# Shaping a minibinder against a regulator of ribonuclease activity B domain

A tryptophan on a β-strand marks the binding site on this target, a regulator of ribonuclease activity B domain-containing protein from Sphingobacteriaceae. A helix bearing isoleucines runs nearby, and aspartates and glutamates surround the patch.

Target sequence: MANNSNTFFTTDLYNSEIHLEINEDILDNIYADGIKSEEKLPIEFVFITDNEQKAILFKNSLLLQFPTYSKIAAEKSDDLWDIQGITHPIEMSLNEINNWNQIMWDFGYQYDCQLDGWQVGT

Starting minibinder, 70 residues: EAWDAVVRIPVPGPPRPQLFYRRSRKLGVRYVVRVLEIEPGGATIRVQAYAELTPEEREEVIEDARRRLQ

Every structure and every change in binding described here is computed, and none is measured.

In the starting model, the binder's second strand pairs with the target strand that carries Trp118, while its third and fourth strands face the target helix spanning Ile22 to Asp33. Each round applies one or more mutations to the baseline, meaning the best binder so far. Mutations are carried forward only when they improve on it.

## Round 1: p.Arg23Pro

With p.Arg23Pro, predicted affinity falls sharply. Arg23, on the binder's second strand, hydrogen-bonds to target Gln114 and holds target Asp116 through both a salt bridge and a backbone hydrogen bond. Proline merely rests against that aspartate, and the binder shifts position. Proline has neither a charge nor a backbone NH, so it probably disrupts side-chain attraction and strand pairing together.

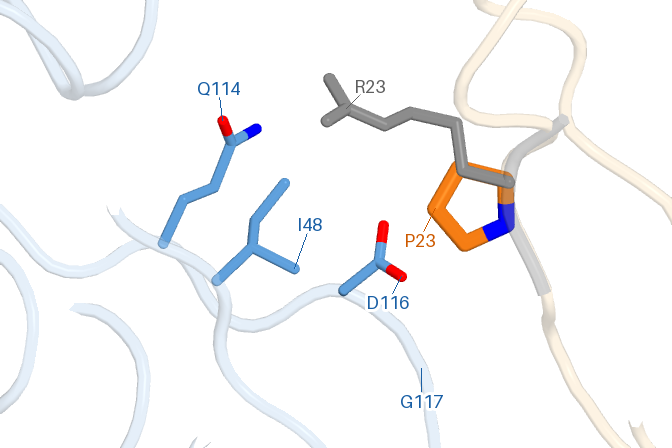
The p.Arg23Pro site, with the old side chain in gray, the new one in orange, and target Ile48, Gln114, Asp116 and Gly117 in blue. Each close-up shows one of several predicted models, with close polar atoms joined by dashes; the description keeps to bonds found in a majority of the models.

## Round 2: p.Arg30Thr

The mutation p.Arg30Thr is expected to reduce affinity. From the binder's third strand, Arg30 lies along target His19 and Ile22 and reaches target Glu17, forming a salt bridge and a hydrogen bond to its backbone. Threonine retains only the isoleucine contact, as suits a short, neutral side chain.

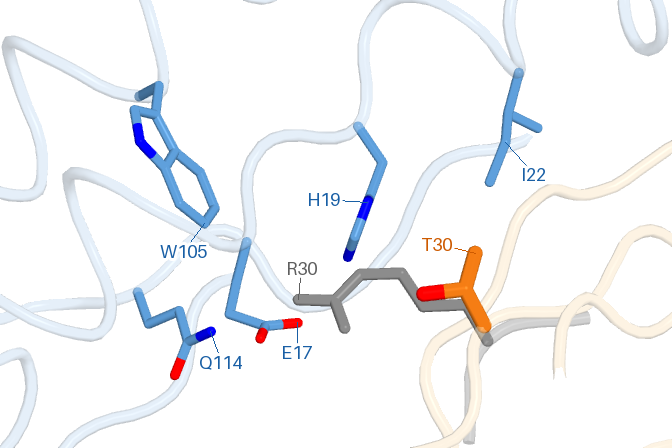
Binder p.Arg30Thr beside target Glu17, His19 and Ile22.

## Round 3: p.Arg25Lys/p.Arg30Gln

The p.Arg25Lys/p.Arg30Gln variant is predicted to bind more weakly. Binder Arg25, in a loop, forms salt bridges with target Asp82 and Asp116 and a hydrogen bond with target Ser77. Lysine, despite its equal charge, only grazes the serine. Binder Gln30 still covers target His19 and Ile22 but loses Glu17. Either mutation could account for the decline.

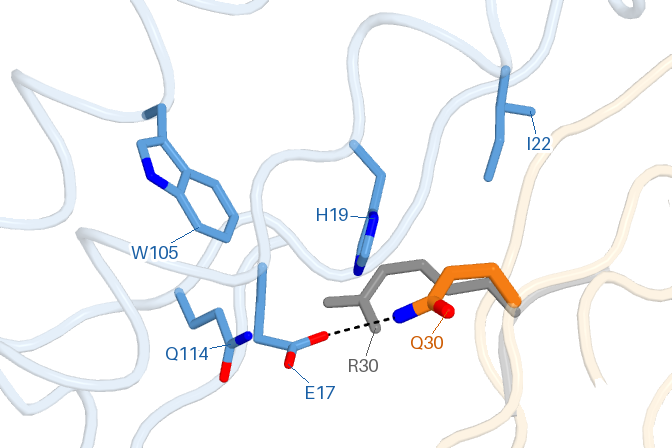
The p.Arg30Gln mutation with target Glu17, His19 and Ile22.

## Round 4: p.Arg34Ile

Introducing p.Arg34Ile makes predicted affinity fall steeply. Arg34, on the binder's third strand, lies against target Asn29 and Ala32 and forms a salt bridge with target Asp33. The variant cannot be placed reliably on the target, so its contacts are unknown. Loss of the charge pair is a plausible cause.

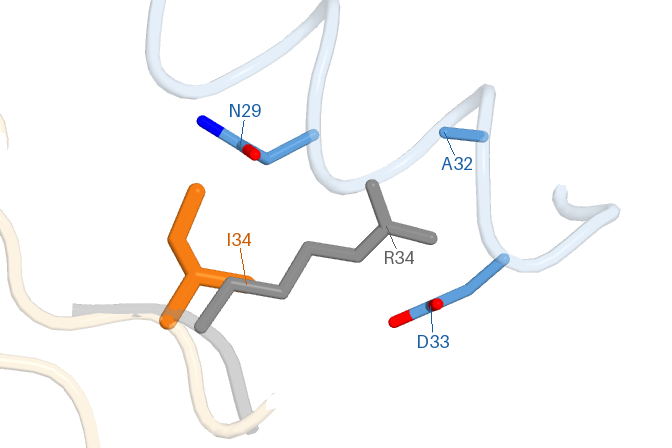
The p.Arg34Ile variant laid onto the baseline pose, near target Asn29, Ala32 and Asp33.

## Round 5: p.Arg34Glu

A binder carrying p.Arg34Glu is predicted to bind far more weakly. Glutamate puts a negative charge beside target Asp33, where arginine offers a positive one. Other contacts rearrange too, including loss of the salt bridge from binder Arg23 to target Asp116. Since neutral isoleucine also fares badly, the missing attraction probably matters in addition to any repulsion.

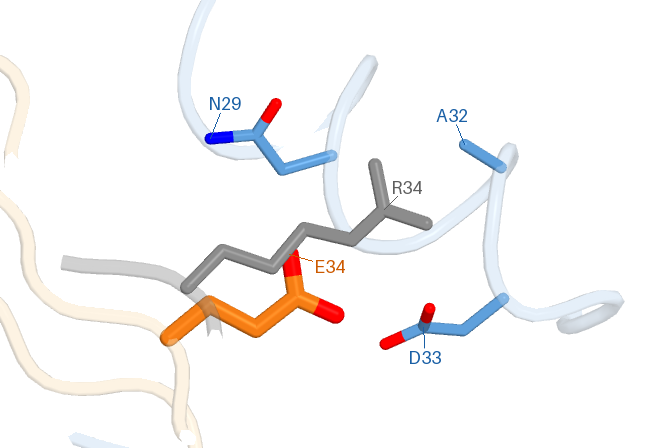
Binder p.Arg34Glu facing target Asn29, Ala32 and Asp33.

## Round 6: p.Arg30His

With p.Arg30His, predicted affinity falls. Histidine touches target His19 but gives up the arginine's contacts with target Glu17 and Ile22. Threonine, glutamine and histidine each preserve some packing, yet none engages the glutamate, which suggests that this position needs length and positive charge together.

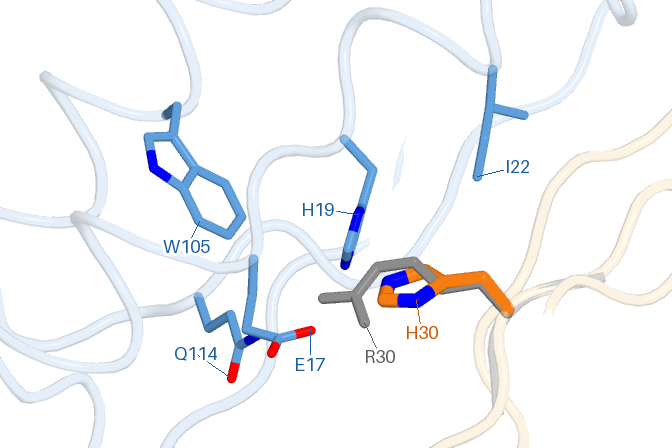
Target Glu17, His19 and Ile22 around binder p.Arg30His.

## Round 7: p.Tyr21Val

The mutation p.Tyr21Val leaves predicted affinity about the same, and the baseline keeps tyrosine. Tyr21, on the binder's second strand, lies against target Ile22, Ile26 and Trp118 and shares a backbone hydrogen bond with the tryptophan. Valine preserves all of this except the Ile22 contact. The aromatic ring appears dispensable, although contacts gained and lost elsewhere may mask its contribution.

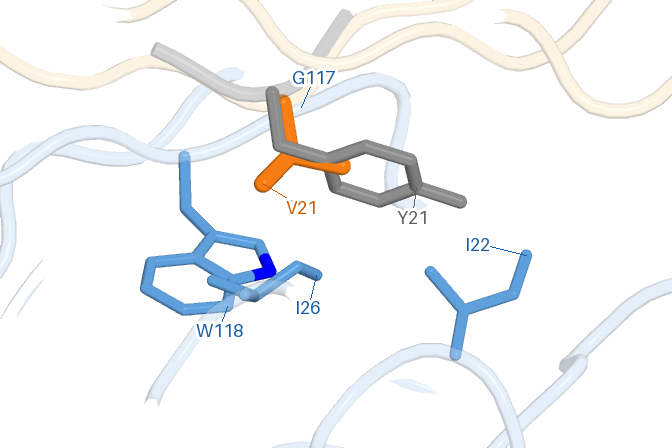
Binder p.Tyr21Val among target Ile22, Ile26 and Trp118.

## Round 8: p.Tyr21Leu

At the same position, p.Tyr21Leu is expected to reduce affinity. Leucine keeps the same target partners as valine, Ile26 and Trp118, so local contacts do not explain the difference. One possibility is that tyrosine and valine both favor a β-strand more than leucine does. Binder Arg25 also switches a salt bridge from target Asp116 to Asp78.

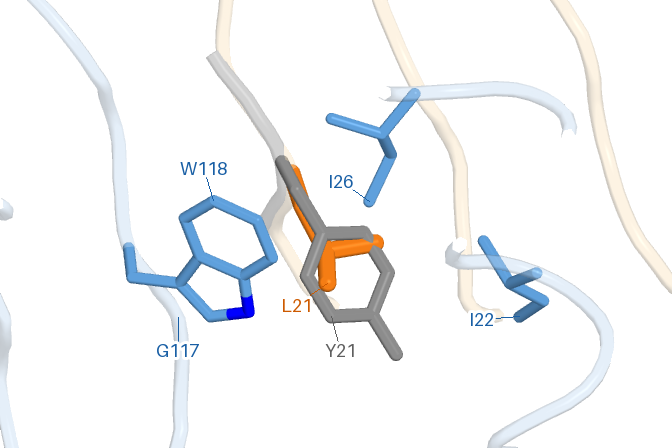
Binder p.Tyr21Leu among target Ile22, Ile26 and Trp118.

## Round 9: p.Arg46Asp

After p.Arg46Asp, predicted affinity falls greatly. Arg46, on the binder's fourth strand, hydrogen-bonds to target Asn29, whereas aspartate finds no lasting partner on the target. The penalty seems large for that bond alone. Reversing a positive charge near an acidic surface probably adds to it.

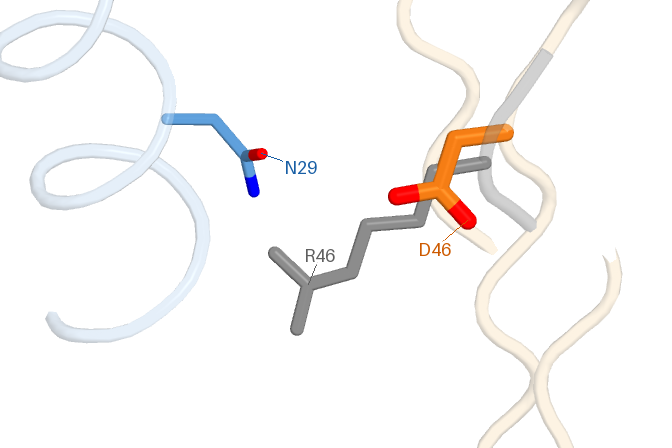
Binder p.Arg46Asp opposite target Asn29.

## Round 10: p.Arg23Glu

The p.Arg23Glu variant is predicted to bind more weakly. The arginine's bonds to target Gln114 and Asp116 give way to a marginal contact with the aspartate, which also loses its salt bridge to binder Arg25. The cost is smaller than with proline, perhaps because glutamate can still adopt an ordinary strand backbone.

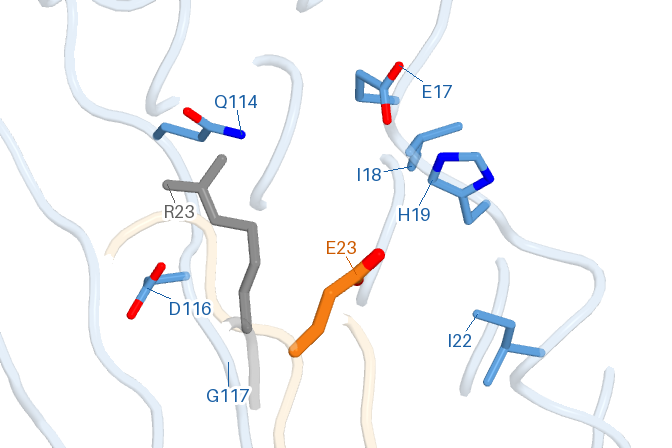
The p.Arg23Glu site with target Glu17, Gln114, Asp116 and their neighbors.

## Round 11: p.Arg22Leu

With p.Arg22Leu, predicted affinity falls. Arg22, on the binder's second strand, hydrogen-bonds to target Gln119. Leucine's side chain cannot do so, and only brushes target Asp116 and Gly117. Binder Gln18 picks up a bond to the same target glutamine, apparently without making up the loss.

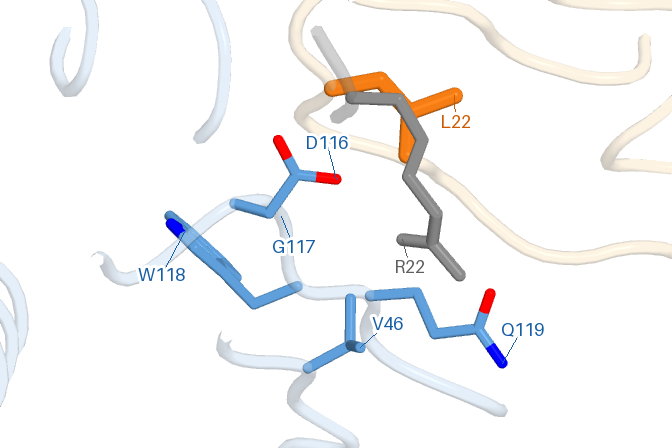
Binder p.Arg22Leu alongside target Asp116, Gly117, Trp118 and Gln119.

## Round 12: p.Arg25Trp

The mutation p.Arg25Trp is expected to reduce affinity severely. The binder loop exchanges its polar bonds to target Ser77, Asp82 and Asp116 for packing against target Phe8, Ile48 and Leu80. The binder also moves, and its Arg23 loses a salt bridge. New hydrophobic contact seems a poor trade for this charged network.

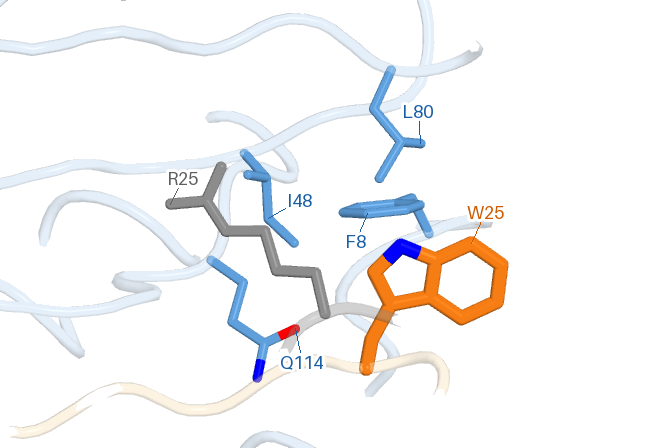
The p.Arg25Trp site near target Phe8, Ile48 and Leu80, with the old binder laid onto the new pose.

## Round 13: p.Leu19Lys/p.Arg23Lys

Combining p.Leu19Lys/p.Arg23Lys gives a binder predicted to bind much more weakly. On the second strand, binder Lys19 keeps leucine's contacts with target Asn29 and Ile30, adding a salt bridge to target Asp33 and a backbone bond to target Val120. Binder Lys23, however, loses target Gln114 and scarcely reaches Asp116. That loss may dominate, or a charge beside the target isoleucine may be costly. The pair cannot separate these explanations.

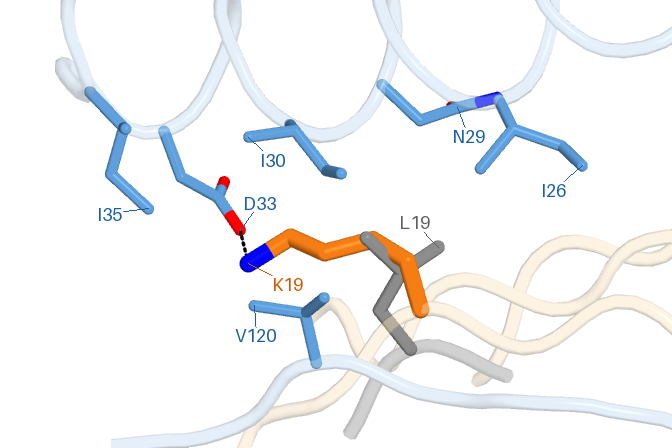
The p.Leu19Lys mutation with target Asn29, Ile30, Asp33 and Val120.

## Round 14: p.Phe20His

With p.Phe20His, predicted affinity rises, and the mutation joins the baseline. Phe20, on the binder's second strand, only skims target Trp118 and Gln119. Histidine lies against the glutamine and hydrogen-bonds to it. Backbone bonds also appear from binder Leu19 to target Val120 and from binder Pro17 to target Thr122, while binder Arg30 leaves target Glu17 for the backbone of Asp116. Better local fit and longer strand pairing may both contribute.

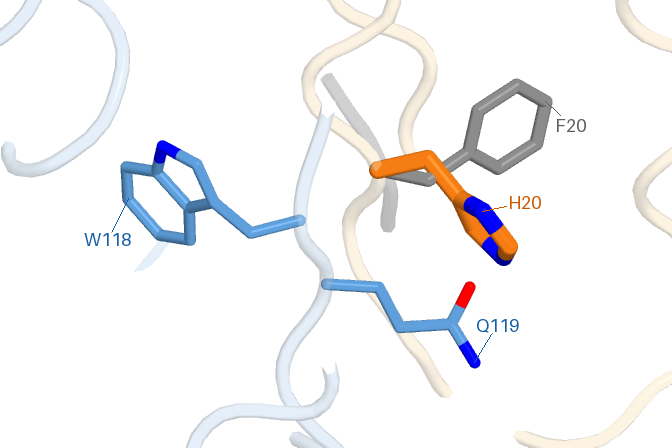
Binder p.Phe20His next to target Trp118 and Gln119.

## Round 15: p.Arg23Met/p.Tyr50Pro

On the baseline containing His20, p.Arg23Met/p.Tyr50Pro is expected to reduce affinity greatly. Binder Met23 retains the backbone bond to target Asp116 but cannot form the salt bridge. Tyr50, in a binder loop, covers target Ile22 and Asp25 and hydrogen-bonds to the latter, and proline maintains none of this. The recently gained backbone bonds also disappear, leaving several possible causes.

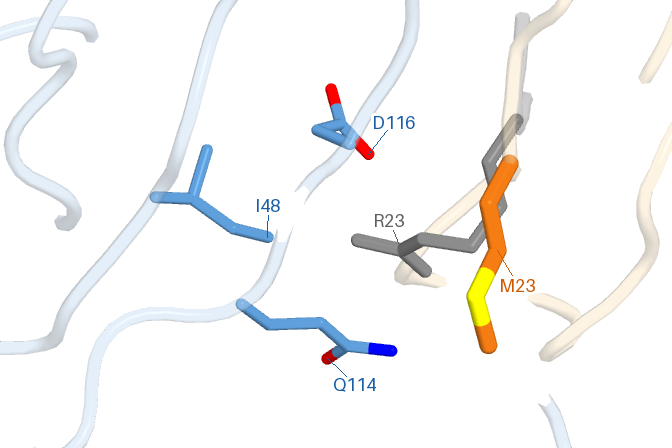
The p.Arg23Met mutation with target Ile48, Gln114 and Asp116.

## Round 16: p.Arg46His/p.Tyr50Phe

For p.Arg46His/p.Tyr50Phe, predicted affinity falls sharply. Binder His46 loses the hydrogen bond to target Asn29. Binder Phe50 still meets target Ile22 but, lacking a hydroxyl, lets go of target Asp25. Polar bonds to the helix thus appear valuable, though neither mutation's share is isolated.

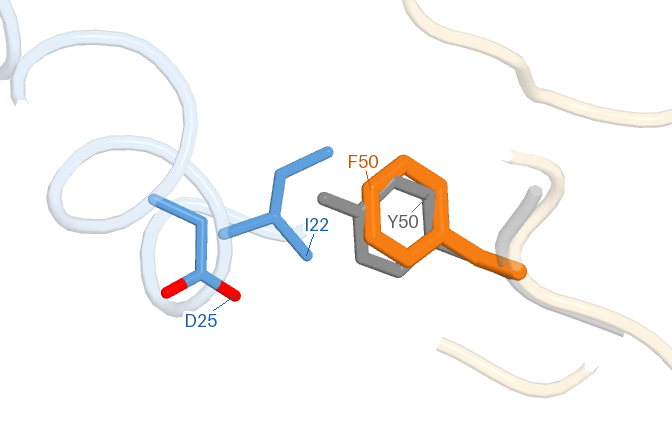
The p.Tyr50Phe mutation with target Ile22 and Asp25.

## Round 17: p.Val32Ile

The p.Val32Ile variant is predicted to bind more tightly and becomes the baseline. Val32, on the binder's third strand, touches target Ile26. Isoleucine extends that contact to target Ile22 and Asp25. Its extra carbon probably fills space against the helix while preserving the β-branched shape that suits a strand.

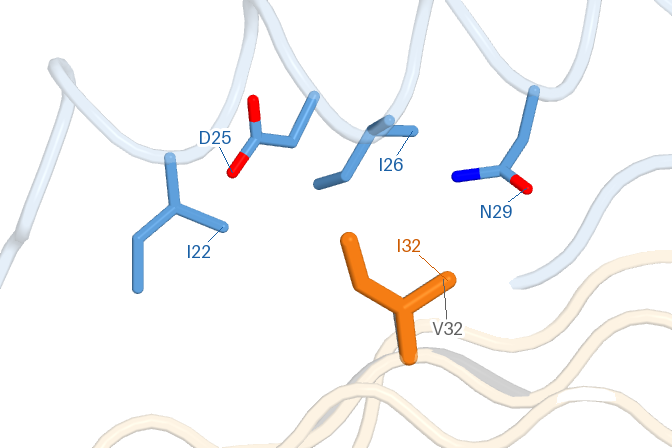
Binder p.Val32Ile facing target Ile22, Asp25, Ile26 and Asn29.

## Round 18: p.Arg34Gln

With p.Arg34Gln, predicted affinity falls. In this baseline, binder Arg34 lies across target Asn29, Ala32 and Asp33, with a hydrogen bond to the asparagine and a salt bridge to the aspartate. Glutamine makes only faint contact with those two. Hydrophobic, acidic and neutral polar replacements all trail arginine, pointing to its charge and reach.

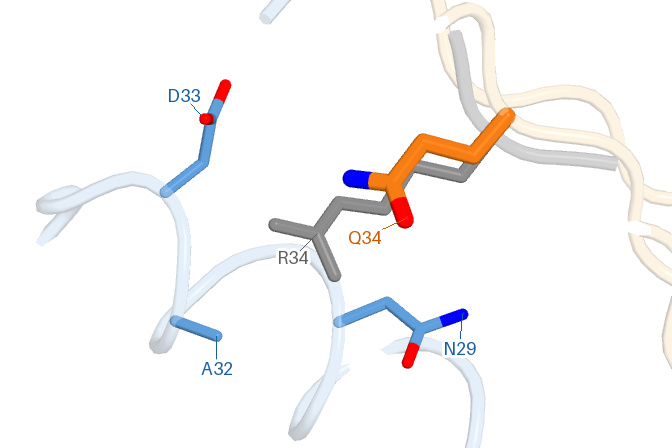
Binder p.Arg34Gln beside target Asn29, Ala32 and Asp33.

## Round 19: p.Leu19Val/p.His20Met

The pair p.Leu19Val/p.His20Met is expected to enhance affinity, and both mutations are kept. Binder Val19 preserves leucine's packing against target Asn29 and Ile30 and its backbone bond to target Val120. Binder Met20 lies against target Gln119 without histidine's hydrogen bond, so that bond appears inessential. Elsewhere, binder Gln18 gains a backbone hydrogen bond with target Thr122, and binder Arg30 returns to target Glu17. The mutated residues gain no partners, so the benefit may be indirect, and neither can be credited alone.

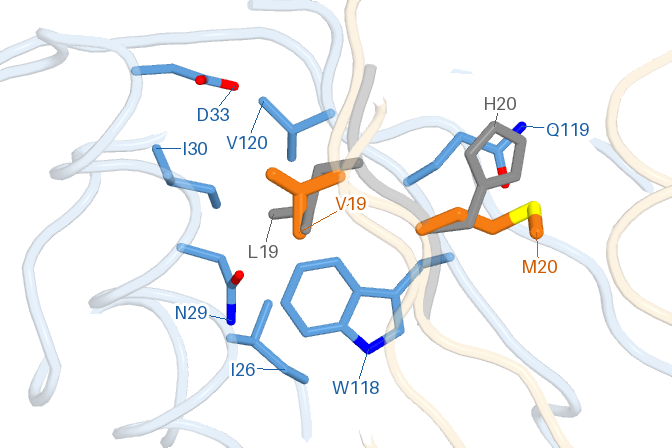
Binder p.Leu19Val/p.His20Met with target Asn29, Ile30, Gln119 and Val120.

## The resulting design: p.Leu19Val/p.Phe20Met/p.Val32Ile

The best design of the series carries Val19, Met20 and Ile32, and is predicted to bind far more tightly than the start. Its interface is modelled with confidence.

Final sequence: EAWDAVVRIPVPGPPRPQVMYRRSRKLGVRYIVRVLEIEPGGATIRVQAYAELTPEEREEVIEDARRRLQ

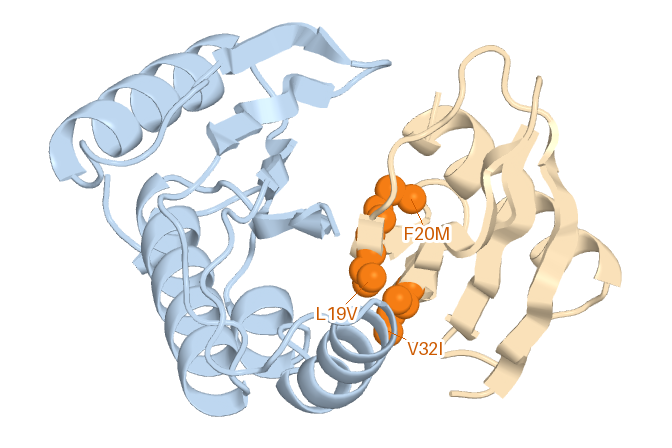
The whole final complex, with the target in pale blue, the binder in pale orange, and side chains that differ from the start as orange spheres.

## What the predictions favor

The predictions favor a binder strand that pairs with the target backbone at Trp118 and Val120, with bonding that continues to Thr122. Along that binder strand, valine at position 19 works in combination with methionine at 20, which lies against target Gln119. Binder position 21 accepts tyrosine or valine. Against the target helix, isoleucine is preferred to valine at binder position 32.

Around this core, the models favor long, positively charged side chains. Binder Arg23 and Arg25 engage target Asp116, and the latter also reaches target Asp82. Binder Arg30 meets target Glu17, and binder Arg34 meets target Asp33. Binder Arg22 and Arg46 supply hydrogen bonds to target Gln119 and Asn29, respectively. Binder Tyr50 appears to suit target Asp25, although it is changed only alongside other residues.

The binder changes predicted to cost most are proline at position 23 in the pairing strand, an acidic residue at 34 or 46, and a hydrophobic replacement for arginine at 25 or 34. Leucine at 21 or 22, glutamate at 23 and shorter side chains at 30 are also disfavored. Even lysine for arginine deserves caution, since at positions 23 and 25 it keeps the charge without reproducing the modelled salt bridges.